Shaping a nanobody against a Weissella minor MmcQ/YjbR protein

A surface that mixes greasy side chains with charged ones poses a chemical problem: a binder must cover the nonpolar parts without stranding polar groups away from water. The site considered here, on an MmcQ/YjbR family DNA-binding protein from Weissella minor, is such a surface, built from strands and loops. All structures and binding effects described here come from prediction, not measurement.

The target sequence is: MTSEKMAELILNHTGGYEKNNFPQTKGMDAMQVLRNQHSDKIFAIIFEQAQQLLINLKLTPEHVSELRQEVGIYPGYHMSKKHWITINYEEAALSEHEFLAMASESVQLTQK

The starting binder, a nanobody (VHH), is: EVQLVESGGGLVQAGGSLRLSCVASGIDDYLDFPAWYRQPPGNERDWVATIFGDTTTYADSVKGRFTVSRDNAKNTLYLQMNSLEPEDTATYYCWDNENNIWGQGTLVTVSS

The predicted pose of the binder on its target:
Amino acid sequence: MTSEKMAELILNHTGGYEKNNFPQTKGMDAMQVLRNQHSDKIFAIIFEQAQQLLINLKLTPEHVSELRQEVGIYPGYHMSKKHWITINYEEAALSEHEFLAMASESVQLTQK
Amino acid sequence: EVQLVESGGGLVQAGGSLRLSCVASGIDDYLDFPAWYRQPPGNERDWVATIFGDTTTYADSVKGRFTVSRDNAKNTLYLQMNSLEPEDTATYYCWDNENNIWGQGTLVTVSS
């Protein structure tokens, strides 16, 4: 799984578009930022650290709390820990269906 | 709904200082990726400073003179502007990159 393939997989499933509006500063220009087509809000950020593929997704606070202790799932990197998680794609034992269900939840939560 | 309100602009002599504030409302958390932009009269909106996690970054034109900070308990973003120059004259906007929301702006006029 590459960052480009992950972005394509998510967008084909959920809709939305890719646009990184962060100022061109070190580290921020390498992220892939996925935005809700209707609200323009960020619903996912795909990035790499130590050669590992990571993704930030927005979930309900209840869902975040349920996932807190799962392998490969961490508090949202550089984001609110109440609403965001970081998934290490290789460490997490998620099916593609479960992963895309979480991506869809993030789109739904950013609708308005 | 998310709303951003800037304040603290005004008329100041060159070499002086001002502190701008941006208060966020309509969120149950804090701004993840807040930034300051400015629009000089008759020009495009230019990036000034960003908070990304624990990192602050600045446009070259303001490095060493401006400091961005935040108080998450008050949902407030700050811009401390020191050693002001006439070229700093602009309307200053705060921006919530996550939600793609702009404030209405606050005018800063630096006279020689």

Numbering runs sequentially along each chain, with no antibody scheme. At the outset, the binder's CDR1 lies against the target loop around S80, its CDR2 meets target M28, M31 and H78, and its CDR3 reaches target R35, D40 to I42, and W84. Each design is made from the best so far, the incumbent, and compared with it. Substitutions are always in the binder, and the residues they contact belong to the target.

The first design carries N97→H in CDR3, which on this prediction would weaken binding. The asparagine hydrogen-bonds to target R35 through both backbone and side chain. Histidine keeps the backbone bond and the packing on F22, but its ring bonds to N21 instead. That new partner seems a poor exchange for the arginine.

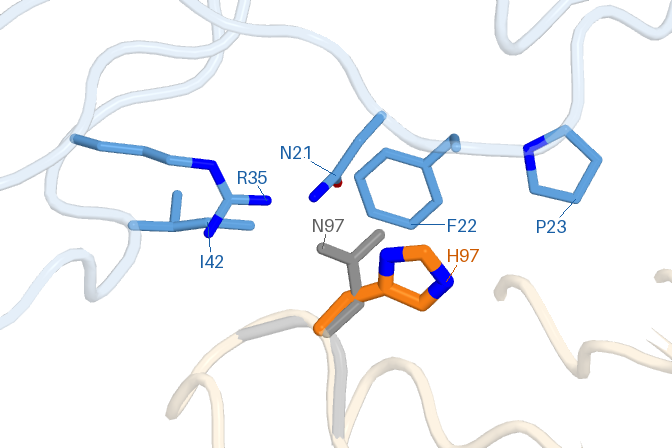
N97→H beside target N21, F22 and R35, with the old side chain gray, the new one orange and target residues blue. These views use one predicted model apiece and draw its polar contacts as dashes; the text follows the consensus of the predictions, so the two can differ.

With D32→I in CDR1, the modelled binder appears to hold the target less tightly. Isoleucine still lies against target M79 and S80, but it cannot make the aspartate's hydrogen bond to the S80 backbone. The salt bridge from binder D28 to target K82 also goes. A polar side chain here probably helps hold the loops together.

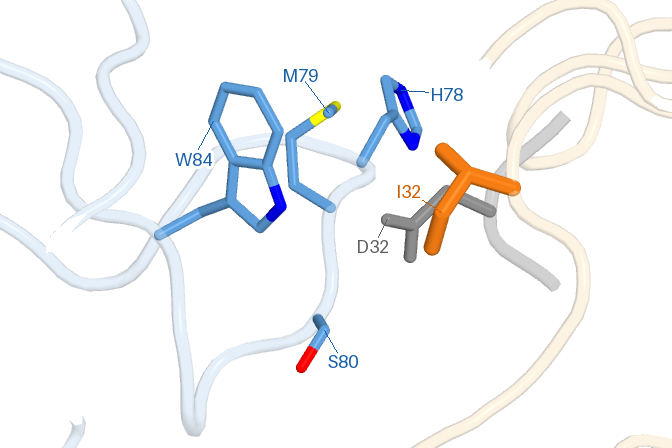
D32→I with target M79 and S80.

For D32→N together with N97→D, predicted affinity moves upward, and both are carried forward. Binder N32 preserves the bond to the S80 backbone while shedding a charge. Binder D97 turns a hydrogen bond with target R35 into a salt bridge. Either change could help, and this pairing cannot separate them.

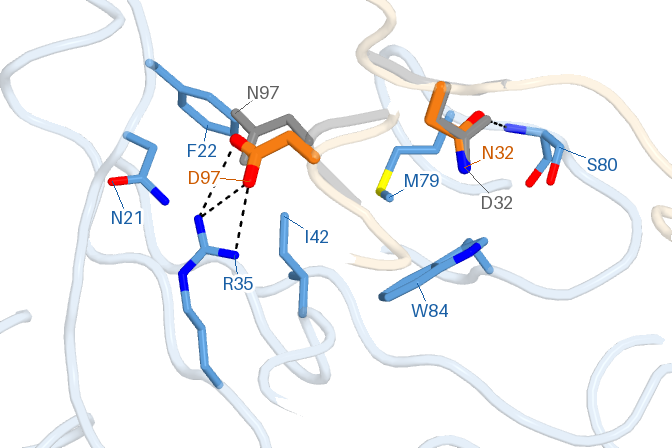
D32→N and N97→D with target R35, M79 and S80.

The variant combining D29→F in CDR1 and G53→S in CDR2 is expected to bind far less avidly than the incumbent. The aspartate hydrogen-bonds to target S80, whereas phenylalanine finds no lasting partner. Position 53 only grazes H78 either way. The binder shifts, and its D28 loses target K82 and H83. A loosened CDR1 is a plausible cause, though the serine may contribute.

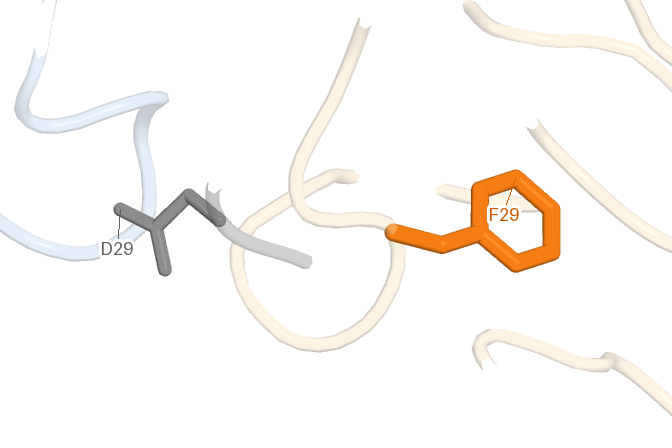
D29→F, with the old binder laid onto the new pose.

In comparison to the incumbent, the binder carrying F52→E in CDR2 shows a predicted loss of affinity. The phenyl ring rests on target F22, M28, M31 and H78. Glutamate keeps F22 and hydrogen-bonds to T25, but leaves the methionines and the histidine. A carboxylate is costly to strip of water and probably covers this largely nonpolar patch poorly.

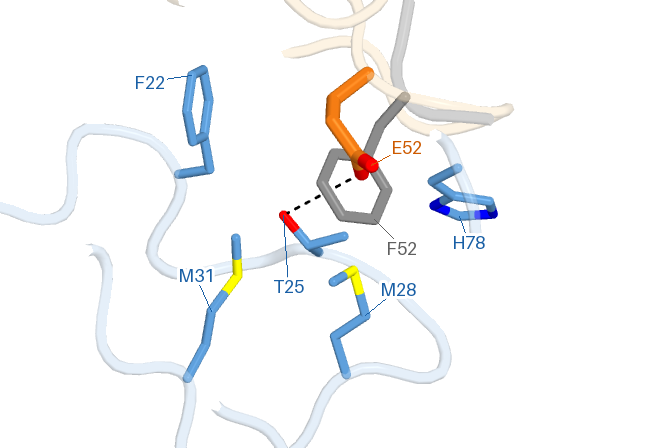
F52→E with target F22, T25, M28, M31 and H78.

Making Y30→H and F33→M in CDR1 would, by prediction, leave binding about the same. Histidine leans on target S80 as tyrosine does. Methionine keeps F22 and I42 and reaches M28, but gives up I45 and M79. Binder A35, Y37 and W47 close around target F22 while other contacts lapse. Gains and losses may cancel, and neither substitution is kept.

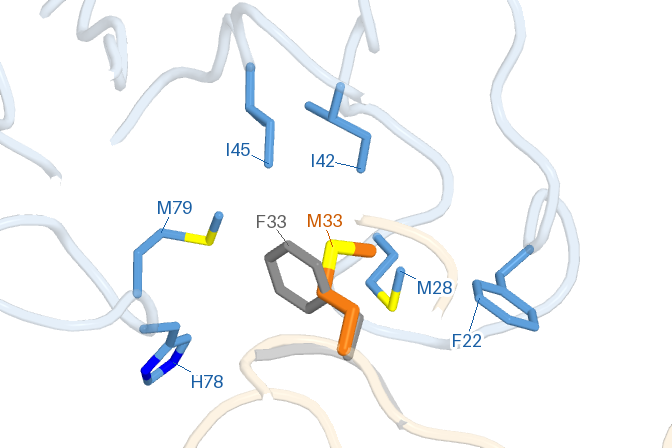
F33→M with target F22, M28, I42, I45 and M79.

With N100→S in CDR3, the binder appears to grip more tightly in the prediction, and this design becomes the incumbent. Both side chains sit against target D40, and the only other difference is that binder W95 leaves target N21. The contacts do not explain the gain, although a smaller polar residue may fit more easily.

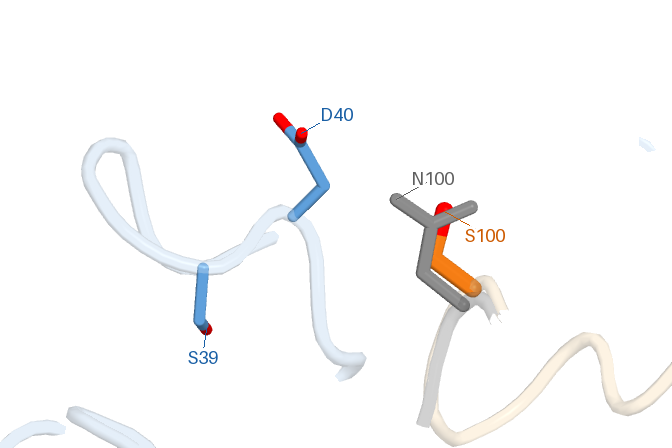
N100→S with target S39 and D40.

For F52→W, the computed effect on affinity is downward. Tryptophan retains target M28, M31 and H78, adds Y77 and hydrogen-bonds to the H78 backbone, but it loses F22. The larger ring may sit less comfortably than phenylalanine. Additional contacts do not guarantee a better design.

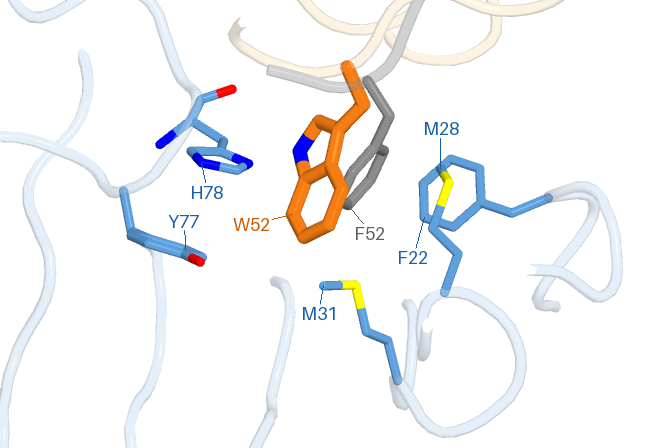
F52→W with target F22, M28, M31, Y77 and H78.

The Y30→E and G53→L variant is predicted to bind much less avidly than the incumbent. In the incumbent, binder Y30 packs against target S80 and bonds to its backbone, whereas glutamate hardly reaches that loop. Leucine settles on M28 and H78, and neighbouring binder F52 loses H78. Crowding in CDR2 could be responsible, as could the change in CDR1.

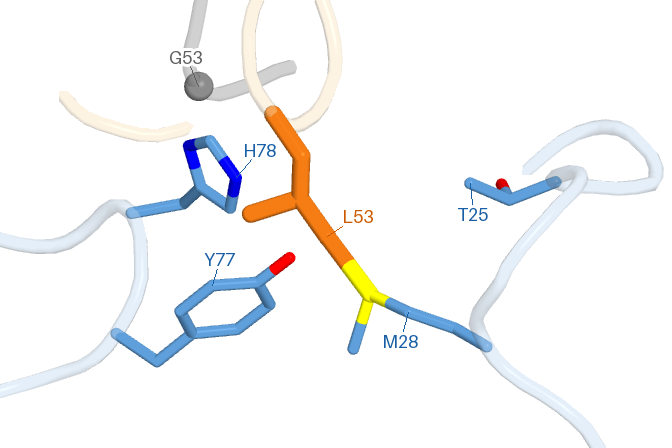
G53→L with target M28, Y77 and H78.

Relative to the incumbent, D97→Q brings a loss of computed affinity. The salt bridge to target R35 becomes a neutral hydrogen bond, and the longer side chain also packs on N21 and bonds to its backbone. The missing charge, the extra length or both could account for the loss.

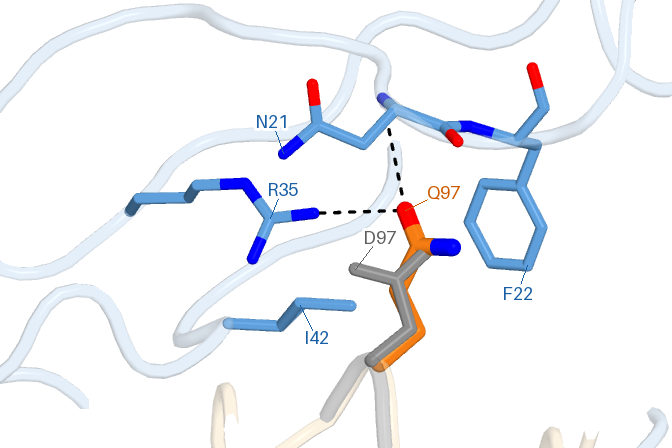
D97→Q with target N21, F22 and R35.

On this prediction, E98→K in CDR3 would make binding far weaker. The glutamate pairs backbone to backbone with target I42, and both packs against and hydrogen-bonds to W84. With lysine, no reliable binding arrangement emerges, so its contacts cannot be described. Reversing the charge near target K58 may introduce repulsion as well as disrupting the bond to W84.

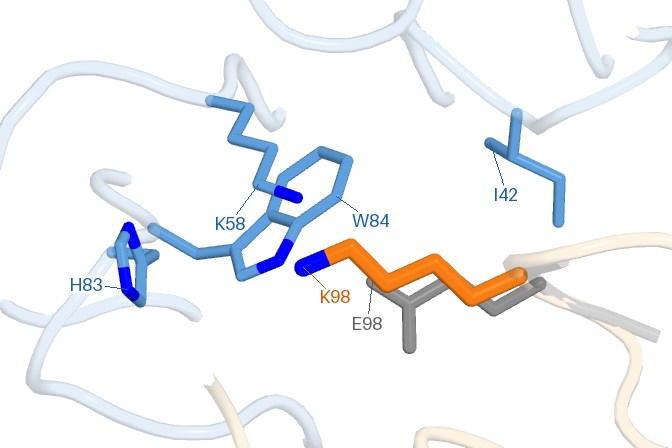
E98→K laid onto the earlier design's pose, with target I42, K58 and W84.

With D97→N, the modelled binder appears to bind about as tightly, and the incumbent stays. Asparagine replaces the salt bridge with hydrogen bonds to target R35 and N21. Since it matches aspartate where glutamine does not, length seems to matter more than charge. This also hints that D32→N contributed to the earlier paired gain.

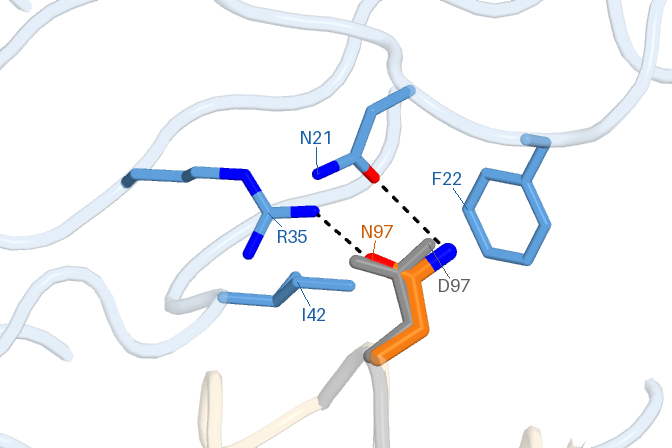
D97→N with target N21, F22 and R35.

For F33→W, predicted affinity rises, and the tryptophan is carried forward. It keeps target F22, I42 and I45, gives up M79, and extends to target M28 and V33. Binder A35, Y37 and W47 gather around target F22, but they also do so in the methionine design, without a net gain. The likelier explanation is that the broad indole fills this hydrophobic pocket more completely.

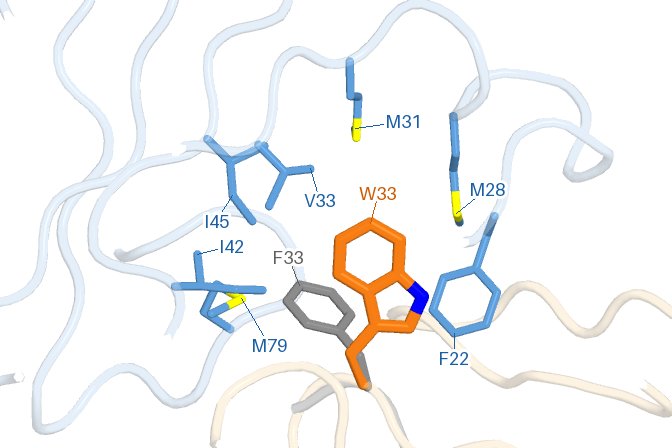
F33→W with target F22, M28, V33, I42 and I45.

The variant with F52→E and S100→T is expected to bind far less avidly than the incumbent. Glutamate hydrogen-bonds to target H78 but abandons M31 and M79, and binder W33 loses target I42. In the incumbent, binder S100 bonds to target R35 and the D40 backbone, while threonine only rests against D40. F52→E is already unfavorable alone on an earlier background, so the threonine's share is uncertain.

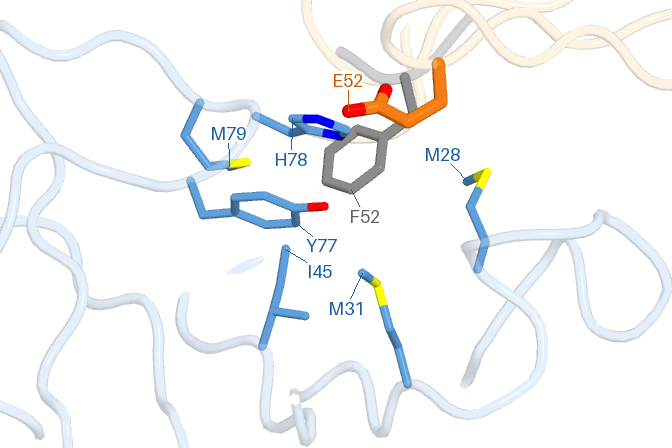
F52→E with target M28, M31, H78 and M79.

Against the incumbent, the binder carrying D97→A shows a large predicted loss of affinity. Alanine keeps the backbone bond to target R35 and the contact with F22, but forms neither the salt bridge nor the aspartate's hydrogen bond to N21. Binder W33 also slips from target M28 and V33. Being short is apparently insufficient without a polar tip.

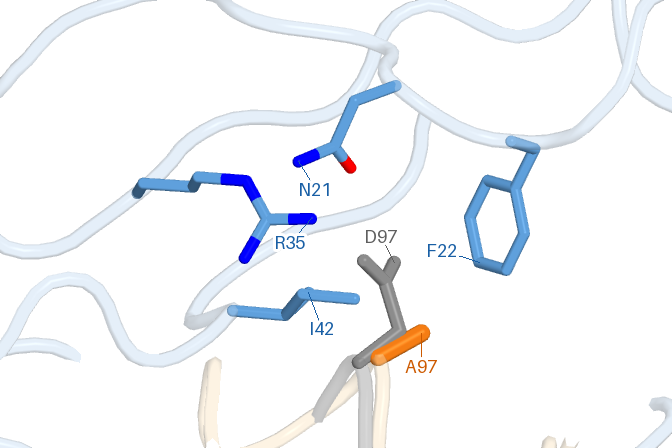
D97→A with target N21, F22 and R35.

Combining F52→L and D97→R would, on this prediction, weaken binding greatly. Leucine holds target M28 and H78 but not M31 or M79. Arginine bonds to the N21 backbone, forfeits the salt bridge and brings a positive charge near target R35. Binder W33 loses target V33 and I42. Both substitutions look unfavorable, but their effects cannot be apportioned.

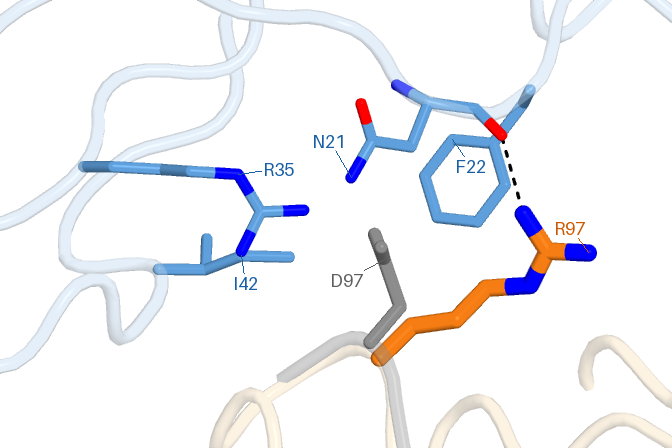
D97→R with target N21, F22 and R35.

With D97→Q, now on the W33 background, the binder appears to bind far less tightly in the model. Glutamine packs on target N21 and F22, but this time only its backbone bonds to R35. Binder S100 also loses its bonds to target R35 and D40. The longer side chain seems to unsettle a shared polar network.

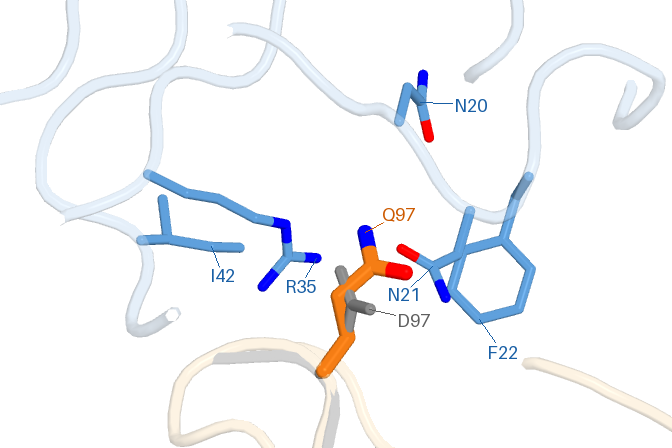
D97→Q with target N21, F22 and R35.

For Y30→Q, predicted affinity is essentially unchanged, and the incumbent stays. The tyrosine lies against target S80, while glutamine makes no persistent contact, and binder T50 picks up target T25. The ring's contact at this position therefore seems to contribute little.

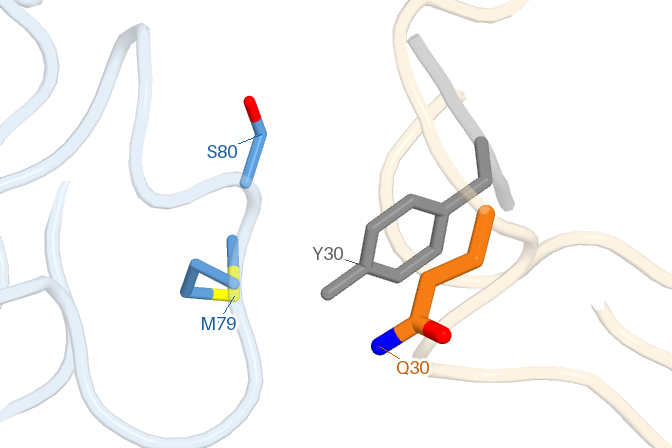
Y30→Q with target M79 and S80.

The best design overall carries D32→N, F33→W, N97→D and N100→S. It is predicted to bind far better than the starting nanobody, and its interface is modelled with confidence.

Its sequence is: EVQLVESGGGLVQAGGSLRLSCVASGIDDYLNWPAWYRQPPGNERDWVATIFGDTTTYADSVKGRFTVSRDNAKNTLYLQMNSLEPEDTATYYCWDDENSIWGQGTLVTVSS

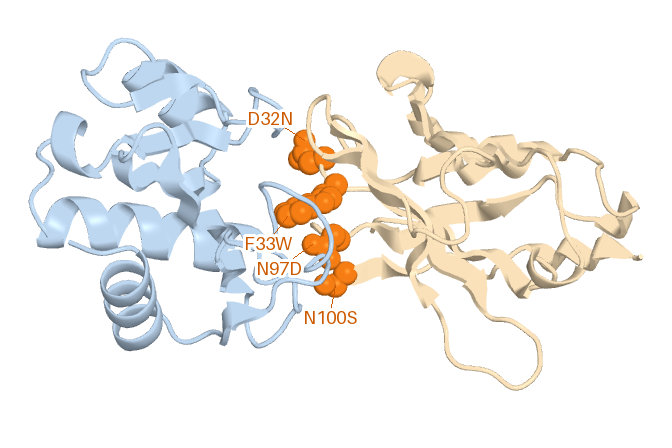
The final complex, with the target pale blue, the binder pale orange and side chains that differ from the start as orange spheres.

For this target, the predictions favor an aromatic core bordered by well-fitted polar residues. Binder position 33 does best with tryptophan, against target F22, M28, V33, I42 and I45. Position 52 does best with phenylalanine, over target M28, M31 and H78, with both glutamate and the bulkier tryptophan faring worse.

In CDR3, the predictions favor a short polar side chain at binder position 97 that can bond to target R35, either aspartate or, where tested, asparagine. Glutamate at 98 stays against target W84, and serine is preferred at 100 beside target D40. In CDR1, they favor a hydrogen-bonding residue such as asparagine at 32 for the target S80 backbone, while position 30 tolerates glutamine in place of tyrosine.

The substitutions to avoid are lysine at binder position 98, isoleucine at 32, and longer or nonpolar side chains at 97. Keeping binder D29 and G53 is also prudent, although the evidence for both comes only from paired substitutions.